Researcher: The target is a YtkA-like domain-containing protein from Rhodobacterales: MHWLLLVLLSIFALPDTAGAMDAIGKVRRERPADLDASTTVATRYGTLQASYETDFPELPLNSVHTWRLSLQDKNGLPVVGADIDLTADMPEHLHGMTTTPLIQESDTPGLYLVRGMNFHMPGYWEVTLDISGAGSRHLLRFNLIVGESQRAPEGRKADES

The starting nanobody, numbered sequentially along its chain, is: QVQLQESGGGLVQPGGSLRLSCAASGSTGRIMVMGWYRQAPGKQREQVATISLSGRTKYADSVKGRFTISRDNAKNTVYLQMNSLKPEDTAVYYCNAHTLDYRGDSDESWGQGTQVTVSS

Predicted structure:
Amino acid sequence: MHWLLLVLLSIFALPDTAGAMDAIGKVRRERPADLDASTTVATRYGTLQASYETDFPELPLNSVHTWRLSLQDKNGLPVVGADIDLTADMPEHLHGMTTTPLIQESDTPGLYLVRGMNFHMPGYWEVTLDISGAGSRHLLRFNLIVGESQRAPEGRKADES
Amino acid sequence: QVQLQESGGGLVQPGGSLRLSCAASGSTGRIMVMGWYRQAPGKQREQVATISLSGRTKYADSVKGRFTISRDNAKNTVYLQMNSLKPEDTAVYYCNAHTLDYRGDSDESWGQGTQVTVSS
């Protein structure tokens, strides 16, 4: 009868994040170590799912392009008539996207064309969506890595969904 | 969870004005959107006005031109200036906030509500 490795749980003191949250969101933040750069994101309870596609295998650096943004409700049905606000910024640099995209609902239900996307600097970008649709308000965020692993373009559409 | 405390409700005559305040505290994430909703007896809760972190506002058609939402980022407080009040504005007004944490998870918080009564 032998007791037991005492597993010493080292409790690391987390560093104090003493920076006050600026309601404008202008506090510099480092990139998360476990970054999820999926092109499909959903609300916590699955009430809304968003996916984006482009014509490129990787997100273009410093090139104006269009996102095809698809919205689905909790039943997998397309979300029509959504009011979508999009912002993009680089938390590590306190800079935002220099263009203001126009968002237009396409003839395909649940598909929205986001014209005028432009990532002018390589690195970590956050694209935040404020969506009024499917009966409520939803916040979603895409995490992007732009330009850090780019190779010469292959000329094919980026479709990894 | 964000905690929301409303104030400024009350009784007012038609044509009068009130200013609602909602102070937010306890957030561990960015408060991306704050707003006001209202519920009259026997009716469903409806959006009145919202303001995003960047300052973009949205209003219900029934209040456009009469109500103004504003945000004091230093105080984490949202205001609703209600002018030209009508009896149909009578309701409990609820503050609402949407947060987004560092992992991208969103959450929604509600205040307990403040009564606004517009009556002769």

Modeller: Every structure and binding outcome here is predicted by computation, not measured.

Researcher: Does the nanobody bind the target better with Y102L?

Modeller: No, predicted binding is about the same. The binder's Tyr102, in CDR3, hydrogen-bonds through its backbone to the target's Arg141. Leucine preserves that bond and also rests against the target's Arg29. A backbone bond needs no particular side chain, which may explain the tolerance. The starting design remains the template.

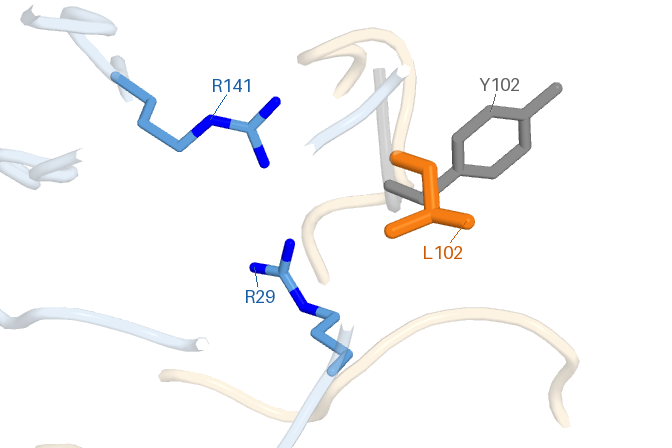
Y102L near the target's Arg29 and Arg141, with the old side chain gray, the new one orange and target residues blue. Here and below, any dashes link polar atoms that lie close in one sampled model; the description keeps to bonds found in a majority of the models.

Researcher: Is this binder improved by S54T?

Modeller: It appears so in the prediction. In CDR2, Ser54 has no lasting contact, whereas Thr54 makes a backbone hydrogen bond to the target's Asp22. Threonine's extra methyl group restricts the backbone and may help position the loop. This mutant becomes the template.

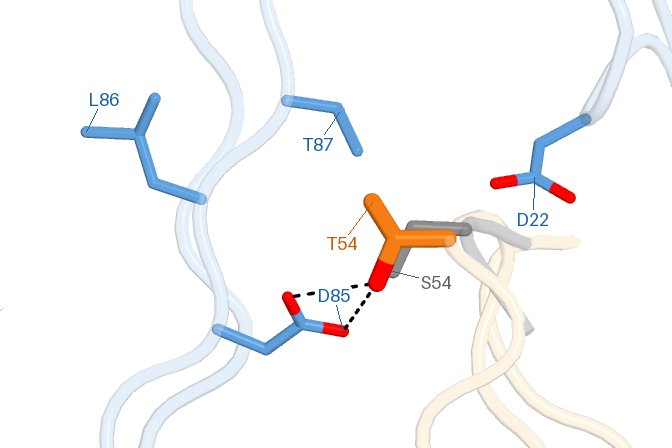
S54T, with the old binder laid onto the new pose, beside the target's Asp22, Asp85, Leu86 and Thr87.

Researcher: How does predicted affinity change with G104I?

Modeller: It falls sharply. Gly104 in CDR3 only grazes the target's Arg141, and with isoleucine no reliable binding arrangement emerges. Possibly the loop needs glycine's flexibility or lacks room for a branched side chain. Gly104 stays.

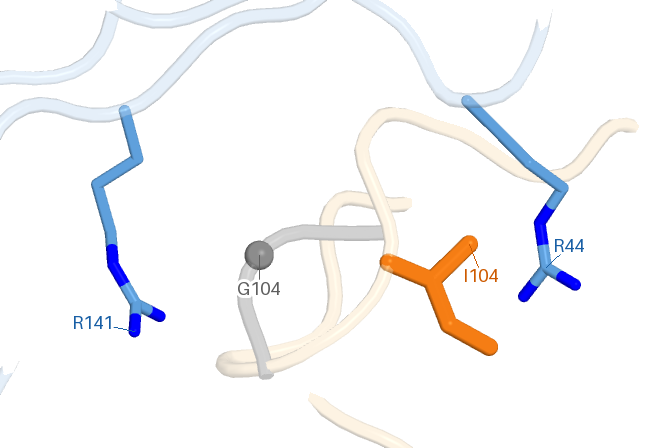
G104I laid onto the earlier design's pose, with the target's Arg44 and Arg141.

Researcher: What is the verdict on G29K+S52L: tighter, looser or the same?

Modeller: Far looser, as modelled. Neither Gly29 in CDR1 nor Ser52 in CDR2 touches the target consistently, yet the mutant has no dependable placement on it. Both substitutions add bulk, but the contacts don't reveal which does the harm. Neither is kept.

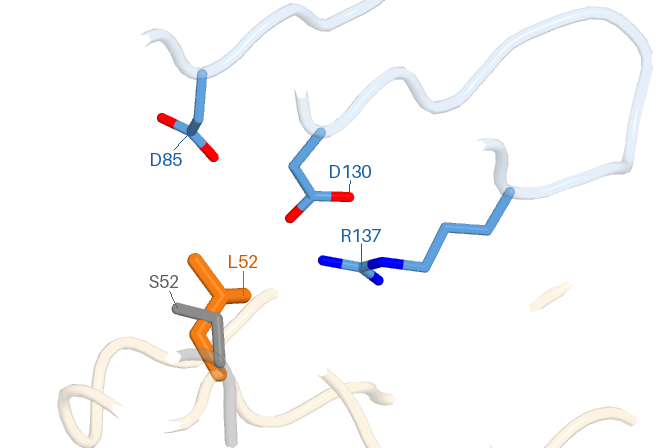
S52L with the target's Asp85, Asp130 and Arg137.

Researcher: Is complex formation favoured or disfavoured by T99S?

Modeller: Neither; predicted formation is essentially unaffected. Threonine and serine at this CDR3 position both just brush the target's Leu139, so the methyl group seems dispensable. The binder's Tyr102 gains contact with the target's Arg29, to no evident benefit. The template is unchanged.

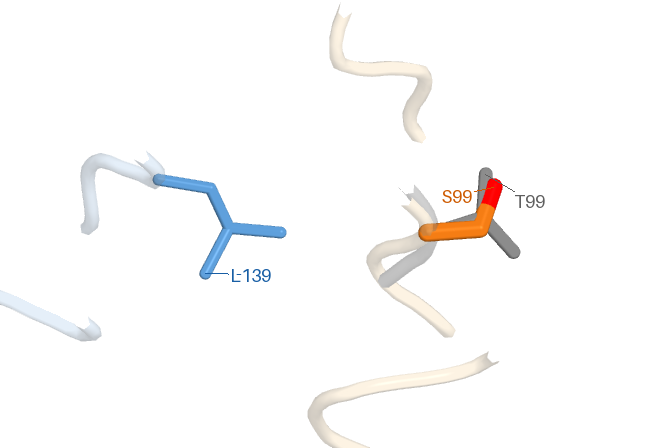
T99S beside the target's Leu139.

Researcher: Does G29F+R56K+T99S bind less or more avidly than the template?

Modeller: More avidly, by prediction. In the template, Arg56 of CDR2 merely lies against the target's Asp85. Lys56 keeps that contact and forms salt bridges with Asp83 and Asp85, an acidic strand patch suited to a positive charge. Phe29, like glycine, finds no stable contact, and Ser99 still skims the target's Leu139. Lysine is a plausible contributor, though it is not isolated. All three substitutions carry forward.

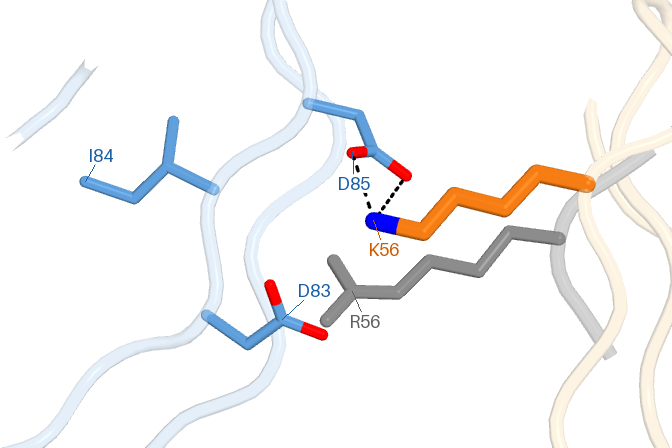
R56K with the target's Asp83, Ile84 and Asp85.

Researcher: Does the nanobody bind better with T54V+H98Y?

Modeller: No, predicted binding is worse. Thr54, now only grazing the target's Thr87, gives way to a valine that leans on Ile24. His98 in CDR3 sits against the target's Arg137, and tyrosine reaches Leu139 as well. The binder also shifts, and the added contacts don't explain the decline. The template stands.

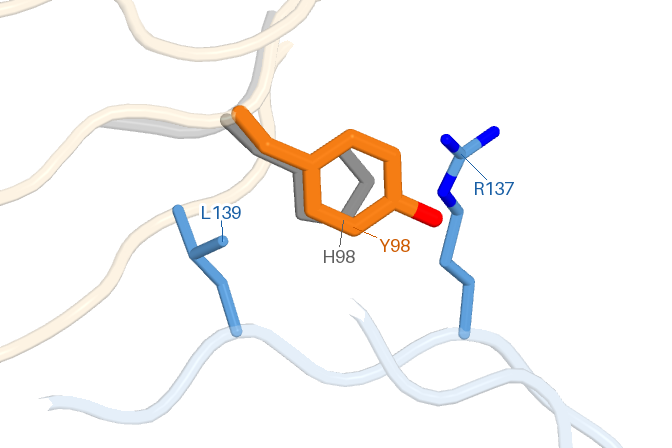
H98Y with the target's Arg137 and Leu139.

Researcher: Is the binder improved by Y102Q?

Modeller: It appears not; predicted binding hardly changes. The binder repositions, and Gln102 only brushes the target's Arg141, where tyrosine has a backbone hydrogen bond. As with leucine, the aromatic ring seems unnecessary at this stage. Tyr102 stays.

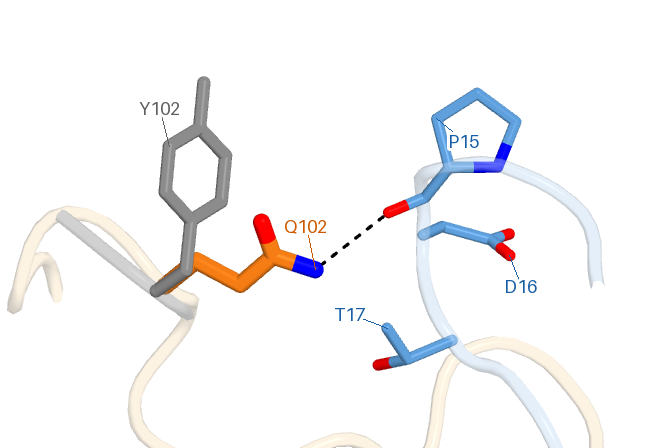
Y102Q, with the old binder laid onto the new pose, near the target's Pro15, Asp16 and Thr17.

Researcher: What happens to predicted affinity with H98L+D105K?

Modeller: It rises greatly. His98 contacts the target's Arg137, while Leu98 lies along Arg137, His138 and Leu139, a strand segment offering nonpolar surface to an aliphatic side chain. Also in CDR3, Asp105 scarcely reaches the target's Arg44, whereas Lys105 hydrogen-bonds to the backbone of Ala42.

The binder settles differently, which affects CDR2. Its Ile51 and Leu53 gain backbone hydrogen bonds to the target's Arg137 and Asp85 respectively, and its Ser52 nestles against Asp85. The binder's Thr50 gives up its hydrogen bond to Arg137, and its Lys58 escapes that arginine's like charge. The gain probably reflects this whole rearrangement, and neither substitution can take sole credit. This is the new template.

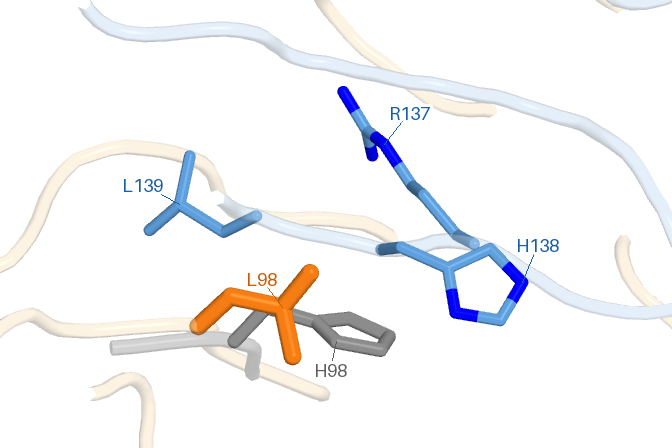
H98L with the target's Arg137, His138 and Leu139.

Researcher: Is S52K+T54H tighter, looser or the same?

Modeller: Much looser, in the prediction. The binder's Ser52 and Thr54 both now hydrogen-bond to the target's Asp85. Lys52 forms salt bridges with Asp85 and Asp130, but His54 only grazes Thr87. The binder moves, losing the backbone bonds from Ile51 to Arg137 and from Leu53 to Asp85. Charge pairing apparently cannot replace the close fit of small hydroxyl side chains. Both substitutions are dropped.

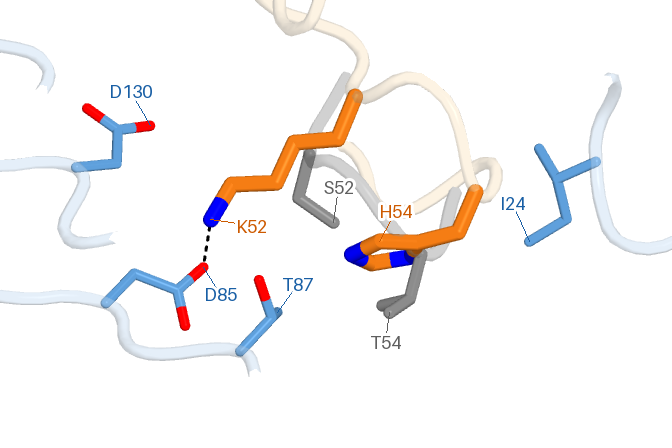
S52K+T54H, with the old binder laid onto the new pose, among the target's Ile24, Asp85, Thr87 and Asp130.

Researcher: Is complex formation favoured or disfavoured by L100F+R103H+D107S?

Modeller: Disfavoured, as computed. All three lie in CDR3. Leu100 covers the target's Leu139 and Arg141, and phenylalanine extends to Thr128 and Leu140. His103 removes a like charge near the target's Arg44 but lacks Arg103's backbone bonds to Arg141 and Asn143. Ser107 loses aspartate's faint contact with Arg44.

As the binder shifts, its Thr50 takes over from Ile51 in bonding to the target's Arg137, and its Arg30 loses a salt bridge with Glu126. These losses may outweigh the wider packing, so the template stays.

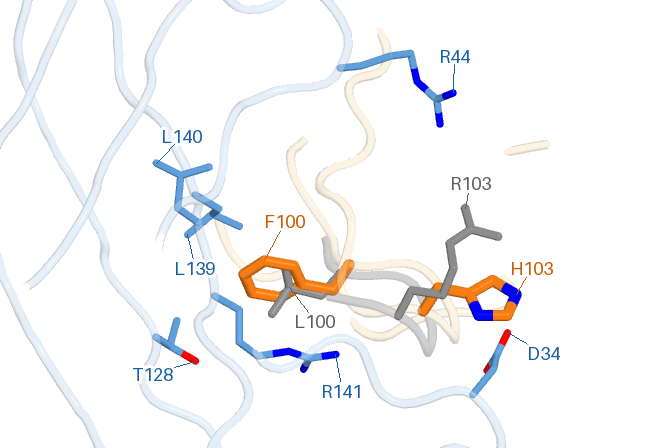
L100F+R103H with the target's Asp34, Arg44, Thr128, Leu139, Leu140 and Arg141.

Researcher: Does L53I+Y102F bind less or more avidly than the template?

Modeller: Far less avidly, the prediction says. Leu53 makes backbone bonds to the target's Asp85 and Asp130 and fits against Thr128, Leu129 and Asp130. In the shifted complex, Ile53 merely brushes Ile24, perhaps because branching next to the backbone spoils the fit. Tyr102 now rests on the target's Pro32 and hydrogen-bonds to Asp34. Phenylalanine, lacking the hydroxyl, retains only the backbone bond to Arg141. Either change could matter, and neither is kept.

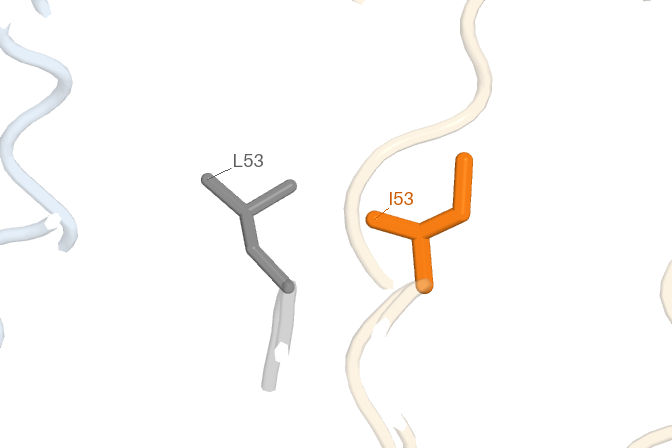
L53I, with the old binder laid onto the new pose and no target residue near enough to draw.

Researcher: Does the nanobody bind better with R30E?

Modeller: No, it is predicted to bind worse. Arg30 in CDR1 sits near the target's positive Arg29 and Arg141, but it also lies against Gly25 and Arg29 and forms a salt bridge with Glu126. Glutamate only skims Lys26 and Arg29, and the binder's Arg103 loses its backbone bond to Arg141. The bridge and packing seem worth more than relief from repulsion. Arg30 stays.

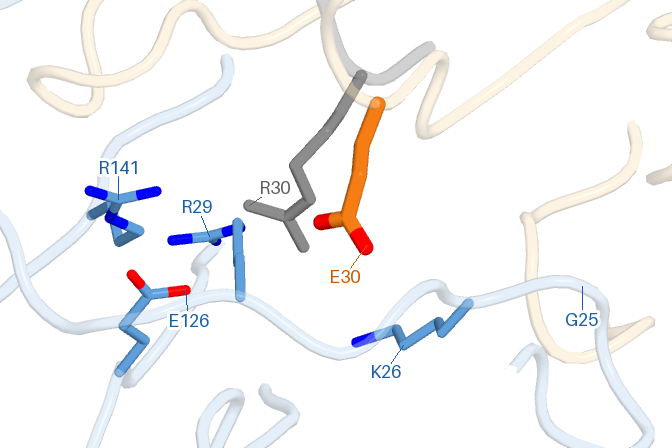
R30E with the target's Gly25, Lys26, Arg29, Glu126 and Arg141.

Researcher: Is the binder improved by Y102L+S106M+D107A?

Modeller: It appears not; predicted binding worsens. Leu102 keeps the backbone bond to the target's Arg141 but loses Pro32 and Asp34, so its earlier tolerance may no longer apply. In CDR3, Ser106 hydrogen-bonds to the backbone of the target's Leu139. Methionine cannot, although it lies against His138 and Leu139 and retains the backbone bond to Arg44. Ala107 loses a marginal contact with Arg44. The binder also moves, breaking its bonds from Ile51 to Arg137 and from Ser52 to Asp85. The template is retained.

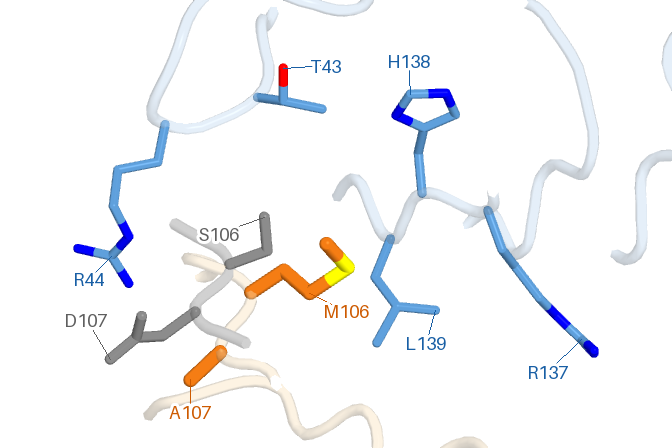
S106M+D107A with the target's Thr43, Arg44, Arg137, His138 and Leu139.

Researcher: How does predicted affinity respond to S52G+L53P+S106R?

Modeller: It falls steeply. Gly52 has no hydroxyl for the target's Asp85. Pro53, which lacks a backbone hydrogen to donate, loses leucine's bonds to Asp85 and Asp130 and rests on Thr87 instead. Arg106 only grazes the target's Arg137, giving up serine's bonds to Arg44 and Leu139. The displaced binder gains a salt bridge from its Arg30 to the target's Asp89, evidently too little compensation. None of these is kept.

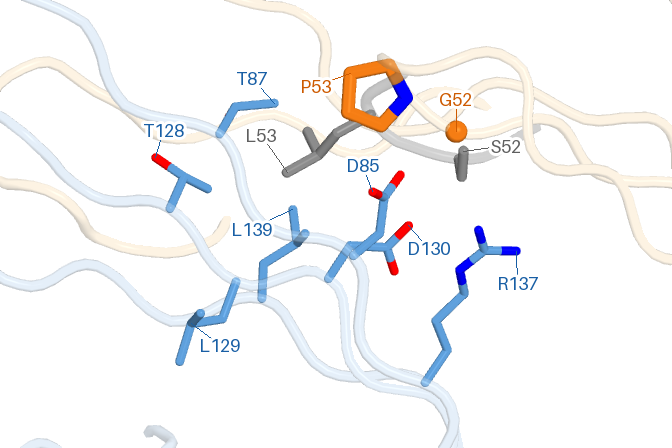
S52G+L53P with the target's Asp85, Thr87, Thr128, Leu129, Asp130, Arg137 and Leu139.

Researcher: What is the verdict on S52G+L100H: tighter, looser or the same?

Modeller: Far looser, as modelled. His100 touches the target's Leu139 and Arg141 just as leucine does, though it is more polar. Gly52 loses serine's hold on the target's Asp85, and the backbone bonds from the binder's Ile51, Leu53 and Thr54 disappear too. That suggests Ser52 organises CDR2, although histidine may share the blame. The template stays.

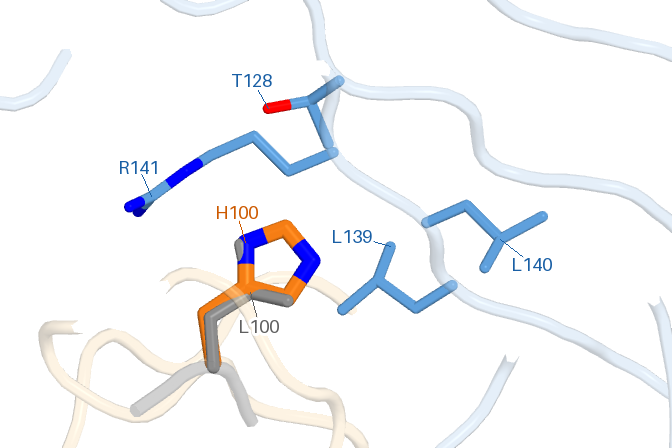
L100H with the target's Thr128, Leu139, Leu140 and Arg141.

Researcher: Which design is best overall?

Modeller: The one carrying G29F+S54T+R56K+H98L+T99S+D105K, predicted to bind far better than the start: QVQLQESGGGLVQPGGSLRLSCAASGSTFRIMVMGWYRQAPGKQREQVATISLTGKTKYADSVKGRFTISRDNAKNTVYLQMNSLKPEDTAVYYCNALSLDYRGKSDESWGQGTQVTVSS

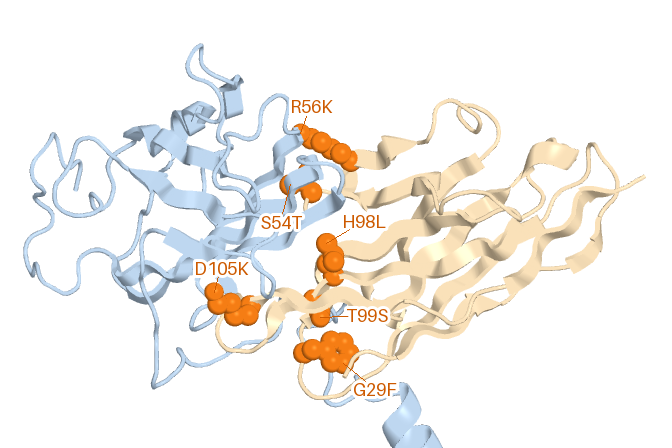
The final complex, with the target pale blue, the binder pale orange and side chains that differ from the start as orange spheres.

Researcher: What does this target want from a binder?

Modeller: The predictions favour a close fit against its strands. In CDR2, that means small hydroxyl side chains at 52 and 54 for the target's Asp85, leucine at 53 against Thr128 to Asp130, and Ile51's backbone bonded to Arg137. The binder's Lys58 pairs with the target's Asp83, and its Arg30 with Glu126.

In CDR3, they favour leucines at 98 and 100 over the target's Arg137 to Arg141, with glycine at 104. Polar residues secure the surroundings: the binder's Asp101 reaches the target's Arg44, Tyr102 reaches Asp34, Arg103 bonds through its backbone to Arg141 and Asn143, and Lys105 and Ser106 bond to the backbones of Ala42 and Leu139.

They disfavour a negative charge at binder position 30 and a bulky branched residue at 104. Replacing Ser52, Leu53 or Ser106 also looks risky, though those changes appear only in combinations. Extra packing or a new salt bridge is not predicted to pay when it comes at the cost of CDR2's backbone hydrogen bonds.